Minibinder edits against a HicA family toxin

The target is a bacterial addiction module toxin of the HicA family.

Target sequence: MPRLTPVHWRKFEKFLLYVGCIFVREKGDHRVYTRIGLNRPVIIPQNSSIPAFIIRNNLRTLGISTKEYLEILERI

Starting binder: MPELNEDGYNPDSEALARKKARQMISLGKMIIDGPDESESEATVRRYIRVYKRDTKRSLKEMFPAPKNRKLIDRLIDEAFAQ

Co-folded model of the target and the binder:
């Protein structure tokens, strides 16, 4: 099984936009995104290396598997 | 001597559990600290409830020992107390 690895926040933002999220707001080094149908917003730190557990937590909210996420990252 | 799991961390580490919980708390404060007049209090409260639930689940998956599960509940509940 492919494993999640840390990712730069700009790359993760590109993924969020690709899957239909929109930027809501930023404060300090945190950014908020939403999408119709989400039970809560996606929140990420502006880190050069977002930890895998934050990525995994957000993928659950998005309803996106690890495999699908990694395939999308290859395209963007 | 603590043993590392397949993911390279000690799942029994209370210090690491606390550190990860605080990181998620900081992120989650954006739900409270950022909303403007376009989001109702009921919507914000629902977002907080869901974020707490999901965060507790994710952290307890990383740190399944009972002491850390209790610590995670306490830290998350205290951070988002009404």
């Amino acid at each position: 099984m492919p494993r999640l690895t840390p990712v730069h926040w700009r790359k993760f933002e590109k993924f969020l936009l690709y899957v239909g999220c929109i930027f809501v707001r930023e404060k300090g080094d945190h950014r908020v995104y939403t999408r119709i149908g989400l039970n809560r917003p996606v929140i990420i730190p502006q880190n050069s290396s977002i930890p895998a557990f934050i990525i995994r937590n957000n993928l659950r909210t998005l309803g996106i598997s690890t495999k699908e996420y990694l395939e999308i990252l290859e395209r963007i | 001597m603590p043993e590392l799991n397949e993911d390279g961390y000690n799942p029994d580490s209370e210090a690491l559990a606390r550190k990860k919980a605080r990181q998620m708390i900081s992120l989650g404060k954006m739900i409270i600290d950022g909303p403007d007049e376009s989001e109702s209090e009921a919507t914000v409260r629902r977002y907080i409830r869901v974020y707490k639930r999901d965060t507790k689940r994710s952290l307890k998956e990383m740190f399944p020992a009972p002491k850390n599960r209790k610590l995670i509940d306490r830290l998350i509940d205290e951070a988002f107390a009404q």

Nothing here is measured; every structure and outcome is a computed prediction.

1. The binder edits are methionine 30 to glutamine, tyrosine 47 to glutamate, tyrosine 51 to arginine and aspartate 54 to histidine. Binder Met30 lies against target Glu26, Lys27, His30, Val32 and Ile43; the others all meet target Arg40. After these edits, the binder is predicted to lose much affinity relative to the parent sequence, which changes only when a mutant beats it. No reliable complex emerges, perhaps partly because arginine at 51 repels target Arg40.

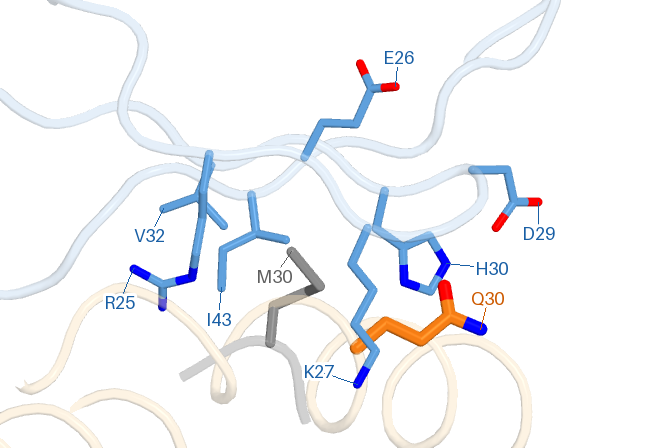
Methionine 30 (gray) to glutamine (orange), overlaid on the parent pose near target Lys27, His30 and Val32 (blue). In every panel, a dashed line is a polar contact in that particular model; a bond that most other predictions lack is treated as absent in the text.

2. This mutant changes aspartate 33 to glycine, tyrosine 51 to valine, arginine 57 to proline and glutamate 61 to methionine. The first two touch target Lys27 and Arg40, respectively; the others neighbor target Arg60, Glu61 forming a salt bridge. Predicted affinity sinks far below that of the parent sequence. The binder's placement is uncertain; proline may disrupt helix 2 while a charge pair disappears.

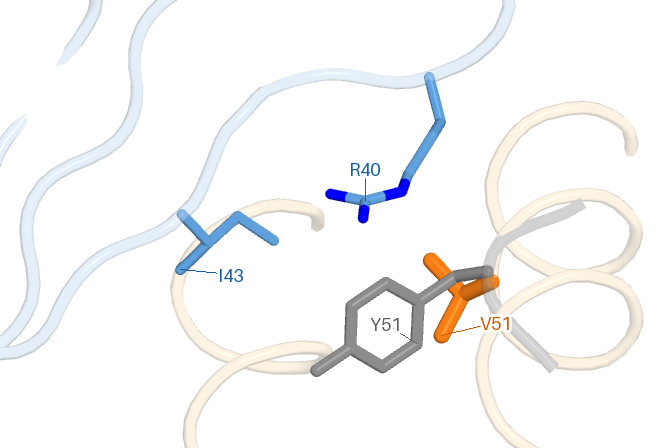
Tyrosine 51 to valine, overlaid on the parent pose near target Arg40 and Ile43.

3. The edits are serine 26 to aspartate and valine 50 to leucine. Binder Ser26 shares a backbone hydrogen bond with target His30, and Val50 rests on target Asn39 and Arg40. With both installed, the mutant is expected to prove a far inferior binder. Leu50 keeps its partners, but Asp26 has no stable contact, and binder Met30 loses target Val32 and its backbone hydrogen bond to target Arg25. This suggests that helix 1 loosens.

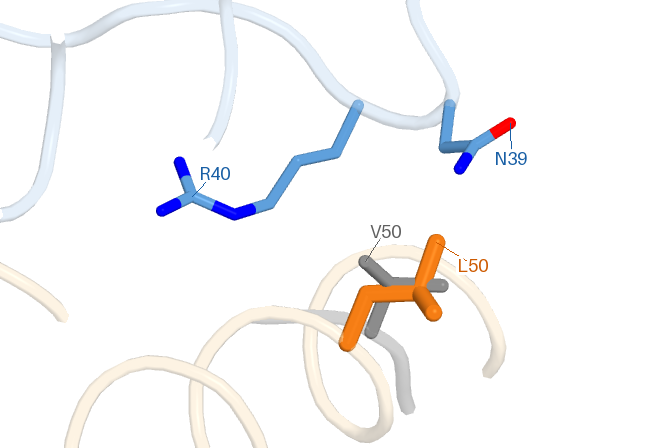
Valine 50 to leucine, beside target Asn39 and Arg40.

4. Here lysine 20 goes to leucine, methionine 30 to phenylalanine, glycine 34 to serine and proline 35 to valine. Binder Lys20 touches target Phe53; Met30 and Gly34 make backbone hydrogen bonds to target Arg25, which Pro35 grazes. Modelled with the target, this mutant seems a much weaker binder. Its contacts are unresolved, but a rigid ring may fit poorly where flexible methionine sits.

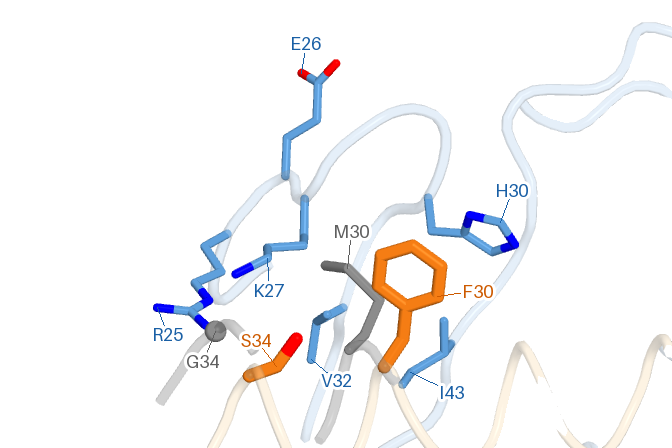
Methionine 30 to phenylalanine and glycine 34 to serine, near target Arg25, Lys27 and Val32.

5. The edits are glutamine 23 to methionine, valine 50 to threonine, tyrosine 51 to glutamate and aspartate 54 to threonine. Binder Gln23 meets target Phe53; the rest contact target Arg40, Asp54 through a salt bridge. With these applied, predicted binding is greatly reduced. No dependable structure results; the new glutamate may not compensate for the packing and charge pair removed around target Arg40.

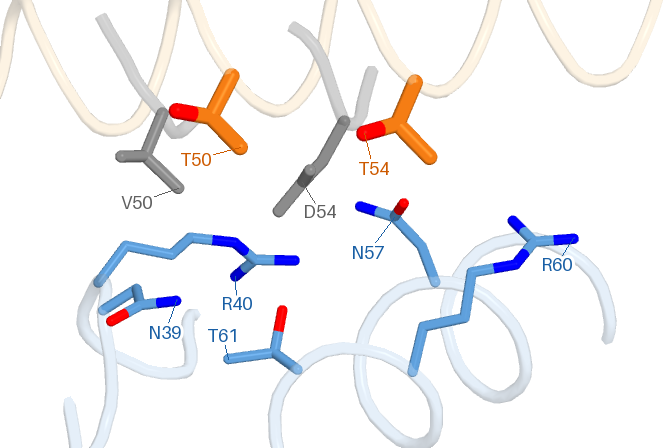
Aspartate 54 and valine 50 to threonine, overlaid on the parent pose near target Asn39 and Arg40.

6. This mutant changes leucine 27 to lysine, methionine 30 to histidine, aspartate 33 to tryptophan and proline 35 to tyrosine. Binder Leu27 nestles among target His30, Ile43, Ile44, Pro45 and Ile54; the others lie along target Arg25 to Lys27. After these edits, a large affinity loss is predicted. The bound geometry is unclear, but burying lysine in a largely nonpolar patch is probably costly.

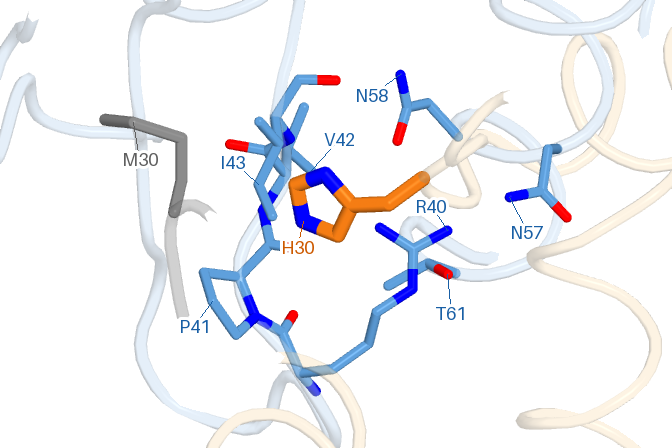
Methionine 30 to histidine, overlaid on the parent pose with target Pro41, Ile43 and Asn57.

7. The edits are aspartate 7 to threonine, glycine 28 to alanine, aspartate 33 to threonine and tyrosine 47 to proline. The first two brush target Arg3 and Ile43, respectively; Asp33 touches target Lys27, and Tyr47 covers target Asn39, Arg40 and Pro41. Computed affinity falls far below that of the parent sequence. No clear docking emerges, possibly because proline breaks backbone hydrogen bonding in helix 2.

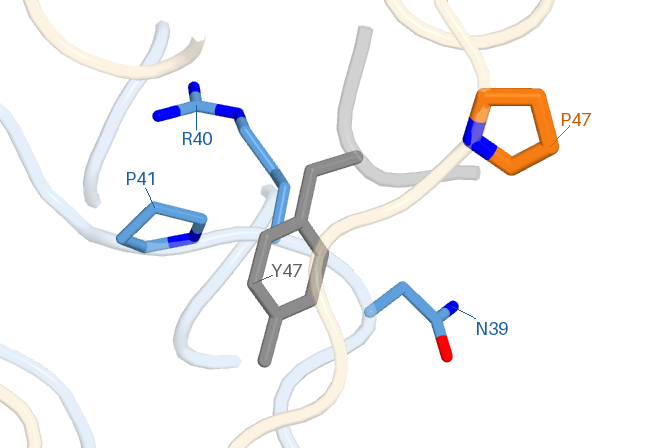
Tyrosine 47 to proline, overlaid on the parent pose near target Asn39, Arg40 and Pro41.

8. Here lysine 20 goes to methionine and tyrosine 51 to glutamine, replacing side chains on target Phe53 and Arg40, respectively. With both installed, the binder is expected to prove far inferior. It cannot be placed reliably. Aromatic rings offer arginine a broad surface, so losing Tyr51 is a plausible cause, though neither edit is tested alone.

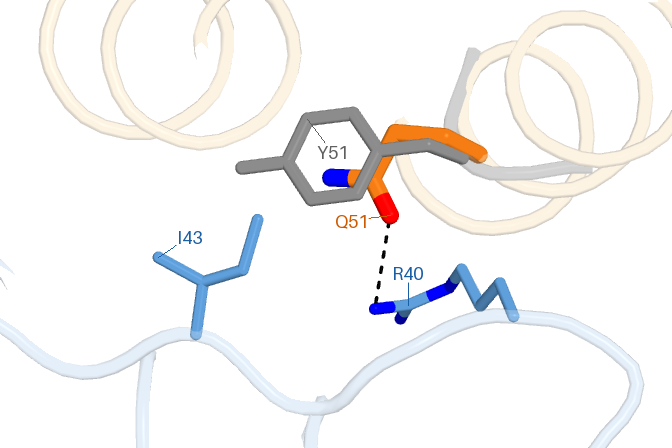
Tyrosine 51 to glutamine, beside target Arg40 and Ile43.

9. The edits are methionine 30 to phenylalanine, isoleucine 31 to aspartate, tyrosine 47 to isoleucine and tyrosine 51 to aspartate. The first two contact target Ile43, and both tyrosines contact target Arg40. In the model, this mutant appears to bind much more weakly. Its contacts are uncertain, but aspartate beside target Ile43 would likely shed water without gaining a partner.

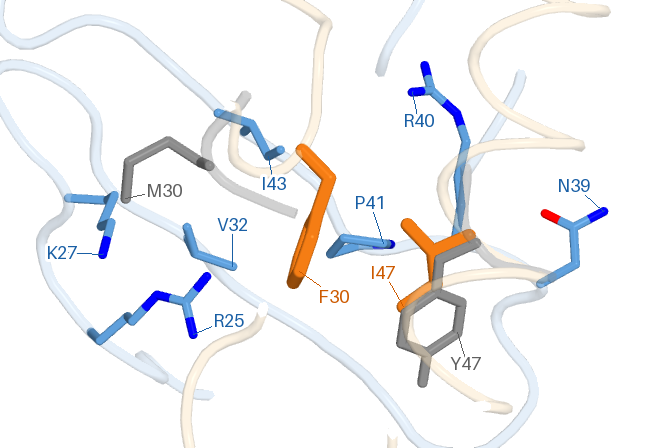
Methionine 30 to phenylalanine and tyrosine 47 to isoleucine, near target Val32, Arg40 and Ile43.

10. This mutant changes isoleucine 31 and tyrosine 51 to phenylalanine, and valine 50 and arginine 57 to methionine. Binder Ile31 touches target Ile43, Val50 and Tyr51 meet target Arg40, and Arg57 faces the like-charged target Arg60. With these applied, predicted binding is reduced. Phe31 adds target Pro41, Met57 rests on target Arg60, and hydrogen bonds appear elsewhere. However, binder Leu27 loses target Ile44 and Pro45, and Met30 its bond to target Arg25; these losses may outweigh the gains.

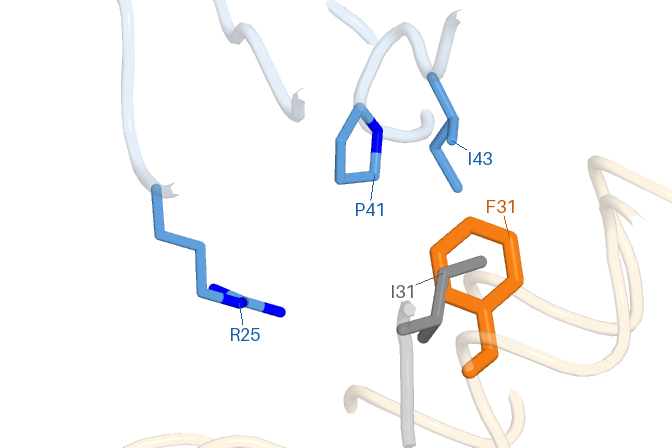
Isoleucine 31 to phenylalanine, near target Arg25, Pro41 and Ile43.

11. The edits are lysine 20 to valine, glutamine 23 to methionine, tyrosine 47 to asparagine and serine 58 to aspartate. The first two touch target Phe53, Tyr47 spans target Asn39 to Pro41, and Ser58 hydrogen-bonds to target Asn57 and Arg60. After these edits, the binder shows a large predicted affinity gain and becomes the parent sequence. Val20 and Met23 give target Phe53 nonpolar neighbors, while Asn47 retains only target Pro41. Asp58 keeps the bond to target Asn57 and forms a salt bridge with target Arg60. Better hydrophobic and charge matching may both contribute, but no edit is isolated.

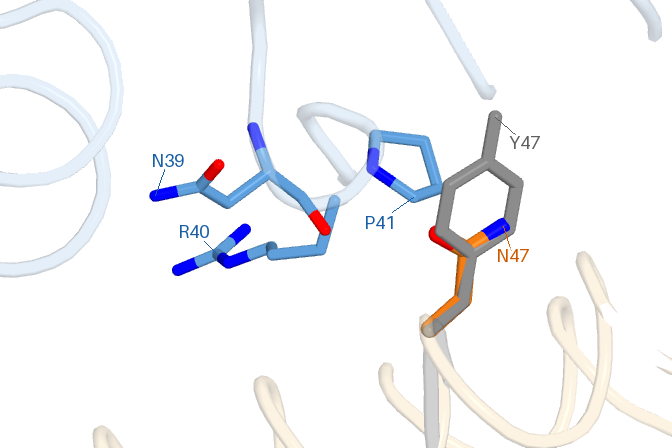
Tyrosine 47 to asparagine, beside target Asn39, Arg40 and Pro41.

12. Here glutamate 6 goes to phenylalanine, isoleucine 31 to tryptophan, arginine 57 to histidine and aspartate 58 to glutamate. Binder Glu6 grazes target Arg3, Ile31 meets target Ile43, and the others neighbor target Arg60. Predicted affinity drops far below that of the new parent sequence. No trustworthy complex forms; tryptophan may be too bulky, or glutamate too long to preserve the Asp58 contacts.

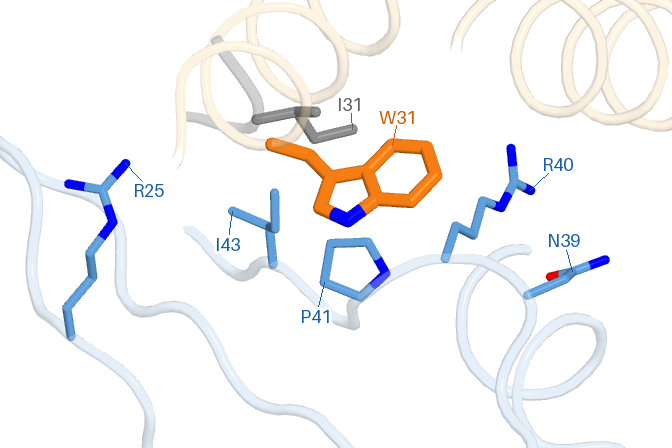
Isoleucine 31 to tryptophan, near target Arg40, Pro41 and Ile43.

13. The edits are glutamate 6 to aspartate, leucine 27 to isoleucine, aspartate 33 to lysine and aspartate 54 to alanine. Binder Leu27 occupies the patch around target Ile43, while the three acidic residues make only glancing contacts in this parent. With these installed, a far inferior binder is predicted. Its placement is unresolved; branching near the backbone may spoil the fit at 27, and Lys33 may repel target Lys27.

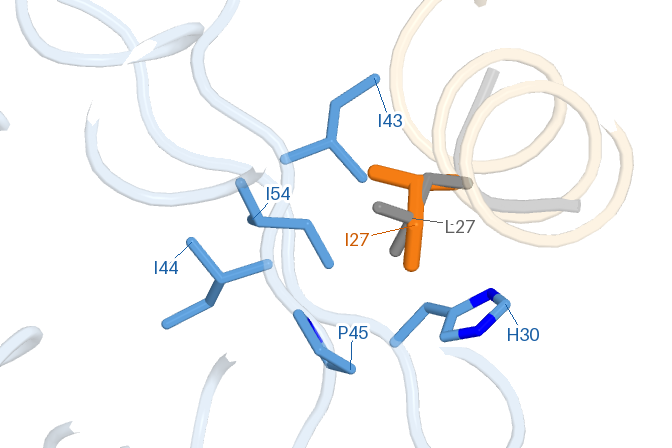
Leucine 27 to isoleucine, overlaid on the parent pose near target Ile43, Pro45 and Ile54.

14. This mutant changes valine 20 to leucine and methionine 30 to histidine. Binder Val20 touches target Phe53, and Met30 spans the target surface from Arg25 across to Val32 and Ile43. Modelled in complex, the mutant seems a weaker binder. Leu20 still reaches target Phe53, but the new histidine contacts only the target's own His30, with a hydrogen bond. Losing methionine's broad packing is the likelier cause.

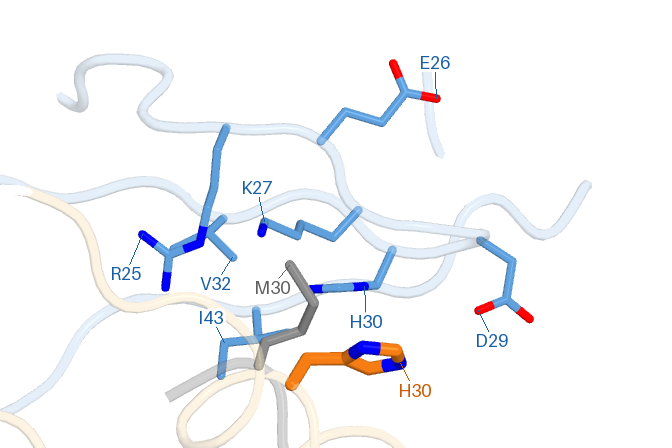
Methionine 30 to histidine, near target Lys27, His30 and Val32.

15. The edits are isoleucine 31 to tryptophan and glycine 34 to glutamate. Binder Ile31 rests on target Ile43, and Gly34 skims target Arg25. With both applied, computed binding is sharply reduced. No reliable contacts explain this, though both edits add bulk and could crowd the end of helix 1.

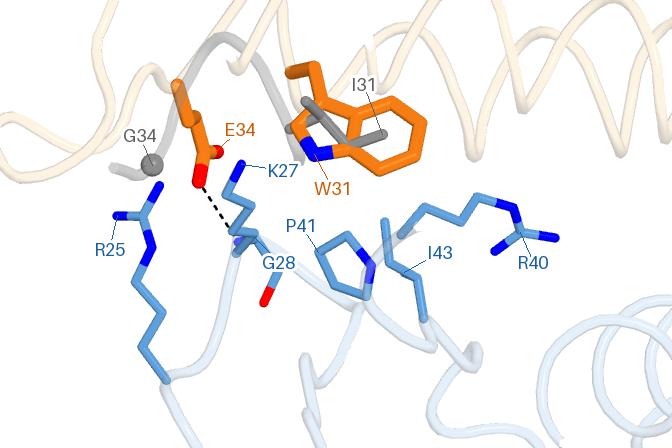
Isoleucine 31 to tryptophan and glycine 34 to glutamate, near target Arg25, Lys27 and Ile43.

16. Here methionine 24 goes to phenylalanine, methionine 30 to alanine, and proline 35 and glutamate 61 to aspartate. Their target partners include Phe53, Val32, Arg25 and Arg60, respectively. After these edits, a large affinity loss is expected relative to the parent sequence. The binding mode is uncertain; alanine probably leaves much of methionine's site empty.

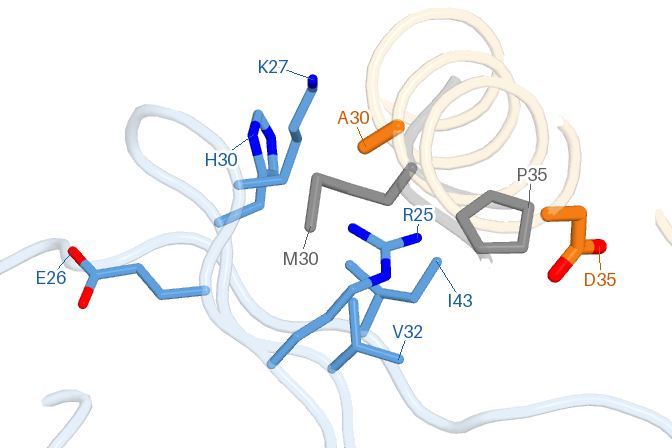
Methionine 30 to alanine and proline 35 to aspartate, near target Arg25, Val32 and Ile43.

17. The edits are methionine 24 to phenylalanine and isoleucine 31 to leucine. Binder Met24 touches target Phe53 and Asn57, and Ile31 touches target Ile43. Predicted affinity rises above that of the parent sequence, and both edits are kept. Phe24 retains those partners, Leu31 adds target Pro41, and binder Tyr51 gains target Ile43. Binder Asp58 shifts its packing from target Arg60 to Asn57 while keeping its salt bridge. Aromatic pairing and a snugger fit may both help, and Phe24 now looks unlikely to explain the previous mutant's loss alone.

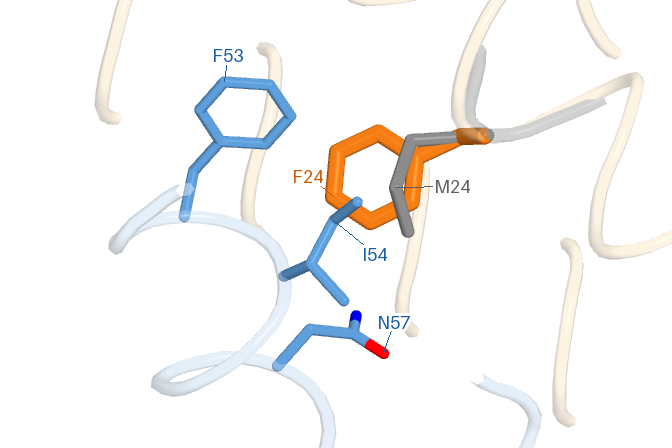
Methionine 24 to phenylalanine, near target Phe53, Ile54 and Asn57.

The best design, predicted to bind far better than the start, combines the edits of mutants 11 and 17: MPELNEDGYNPDSEALARKVARMFISLGKMLIDGPDESESEATVRRNIRVYKRDTKRDLKEMFPAPKNRKLIDRLIDEAFAQ

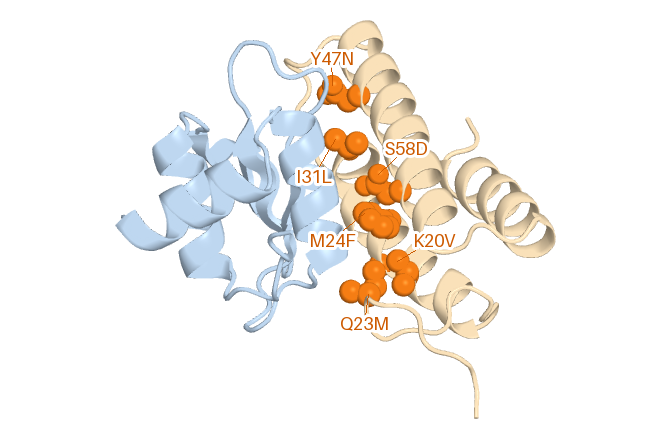
The final complex, with the target pale blue, the binder pale orange and changed side chains as orange spheres.

The predictions favor a nonpolar core on binder helix 1: Leu27, flexible Met30 and medium-sized Leu31 around target Ile43, with Val20, Met23 and Phe24 around target Phe53. They also favor keeping the small binder residues Ser26 and Gly34, which make backbone hydrogen bonds to target His30 and Arg25.

On helix 2, they favor Val50, aromatic Tyr51 and acidic Asp54 against target Arg40, and acidic Asp58 and Glu61 against target Arg60. Binder position 47 can do without its ring.

They disfavor replacing binder Leu27 or Met30, putting charge or tryptophan at 31, removing the ring at 51, and introducing proline into helix 2. Every mutant combines edits, so these preferences for individual positions remain inferences.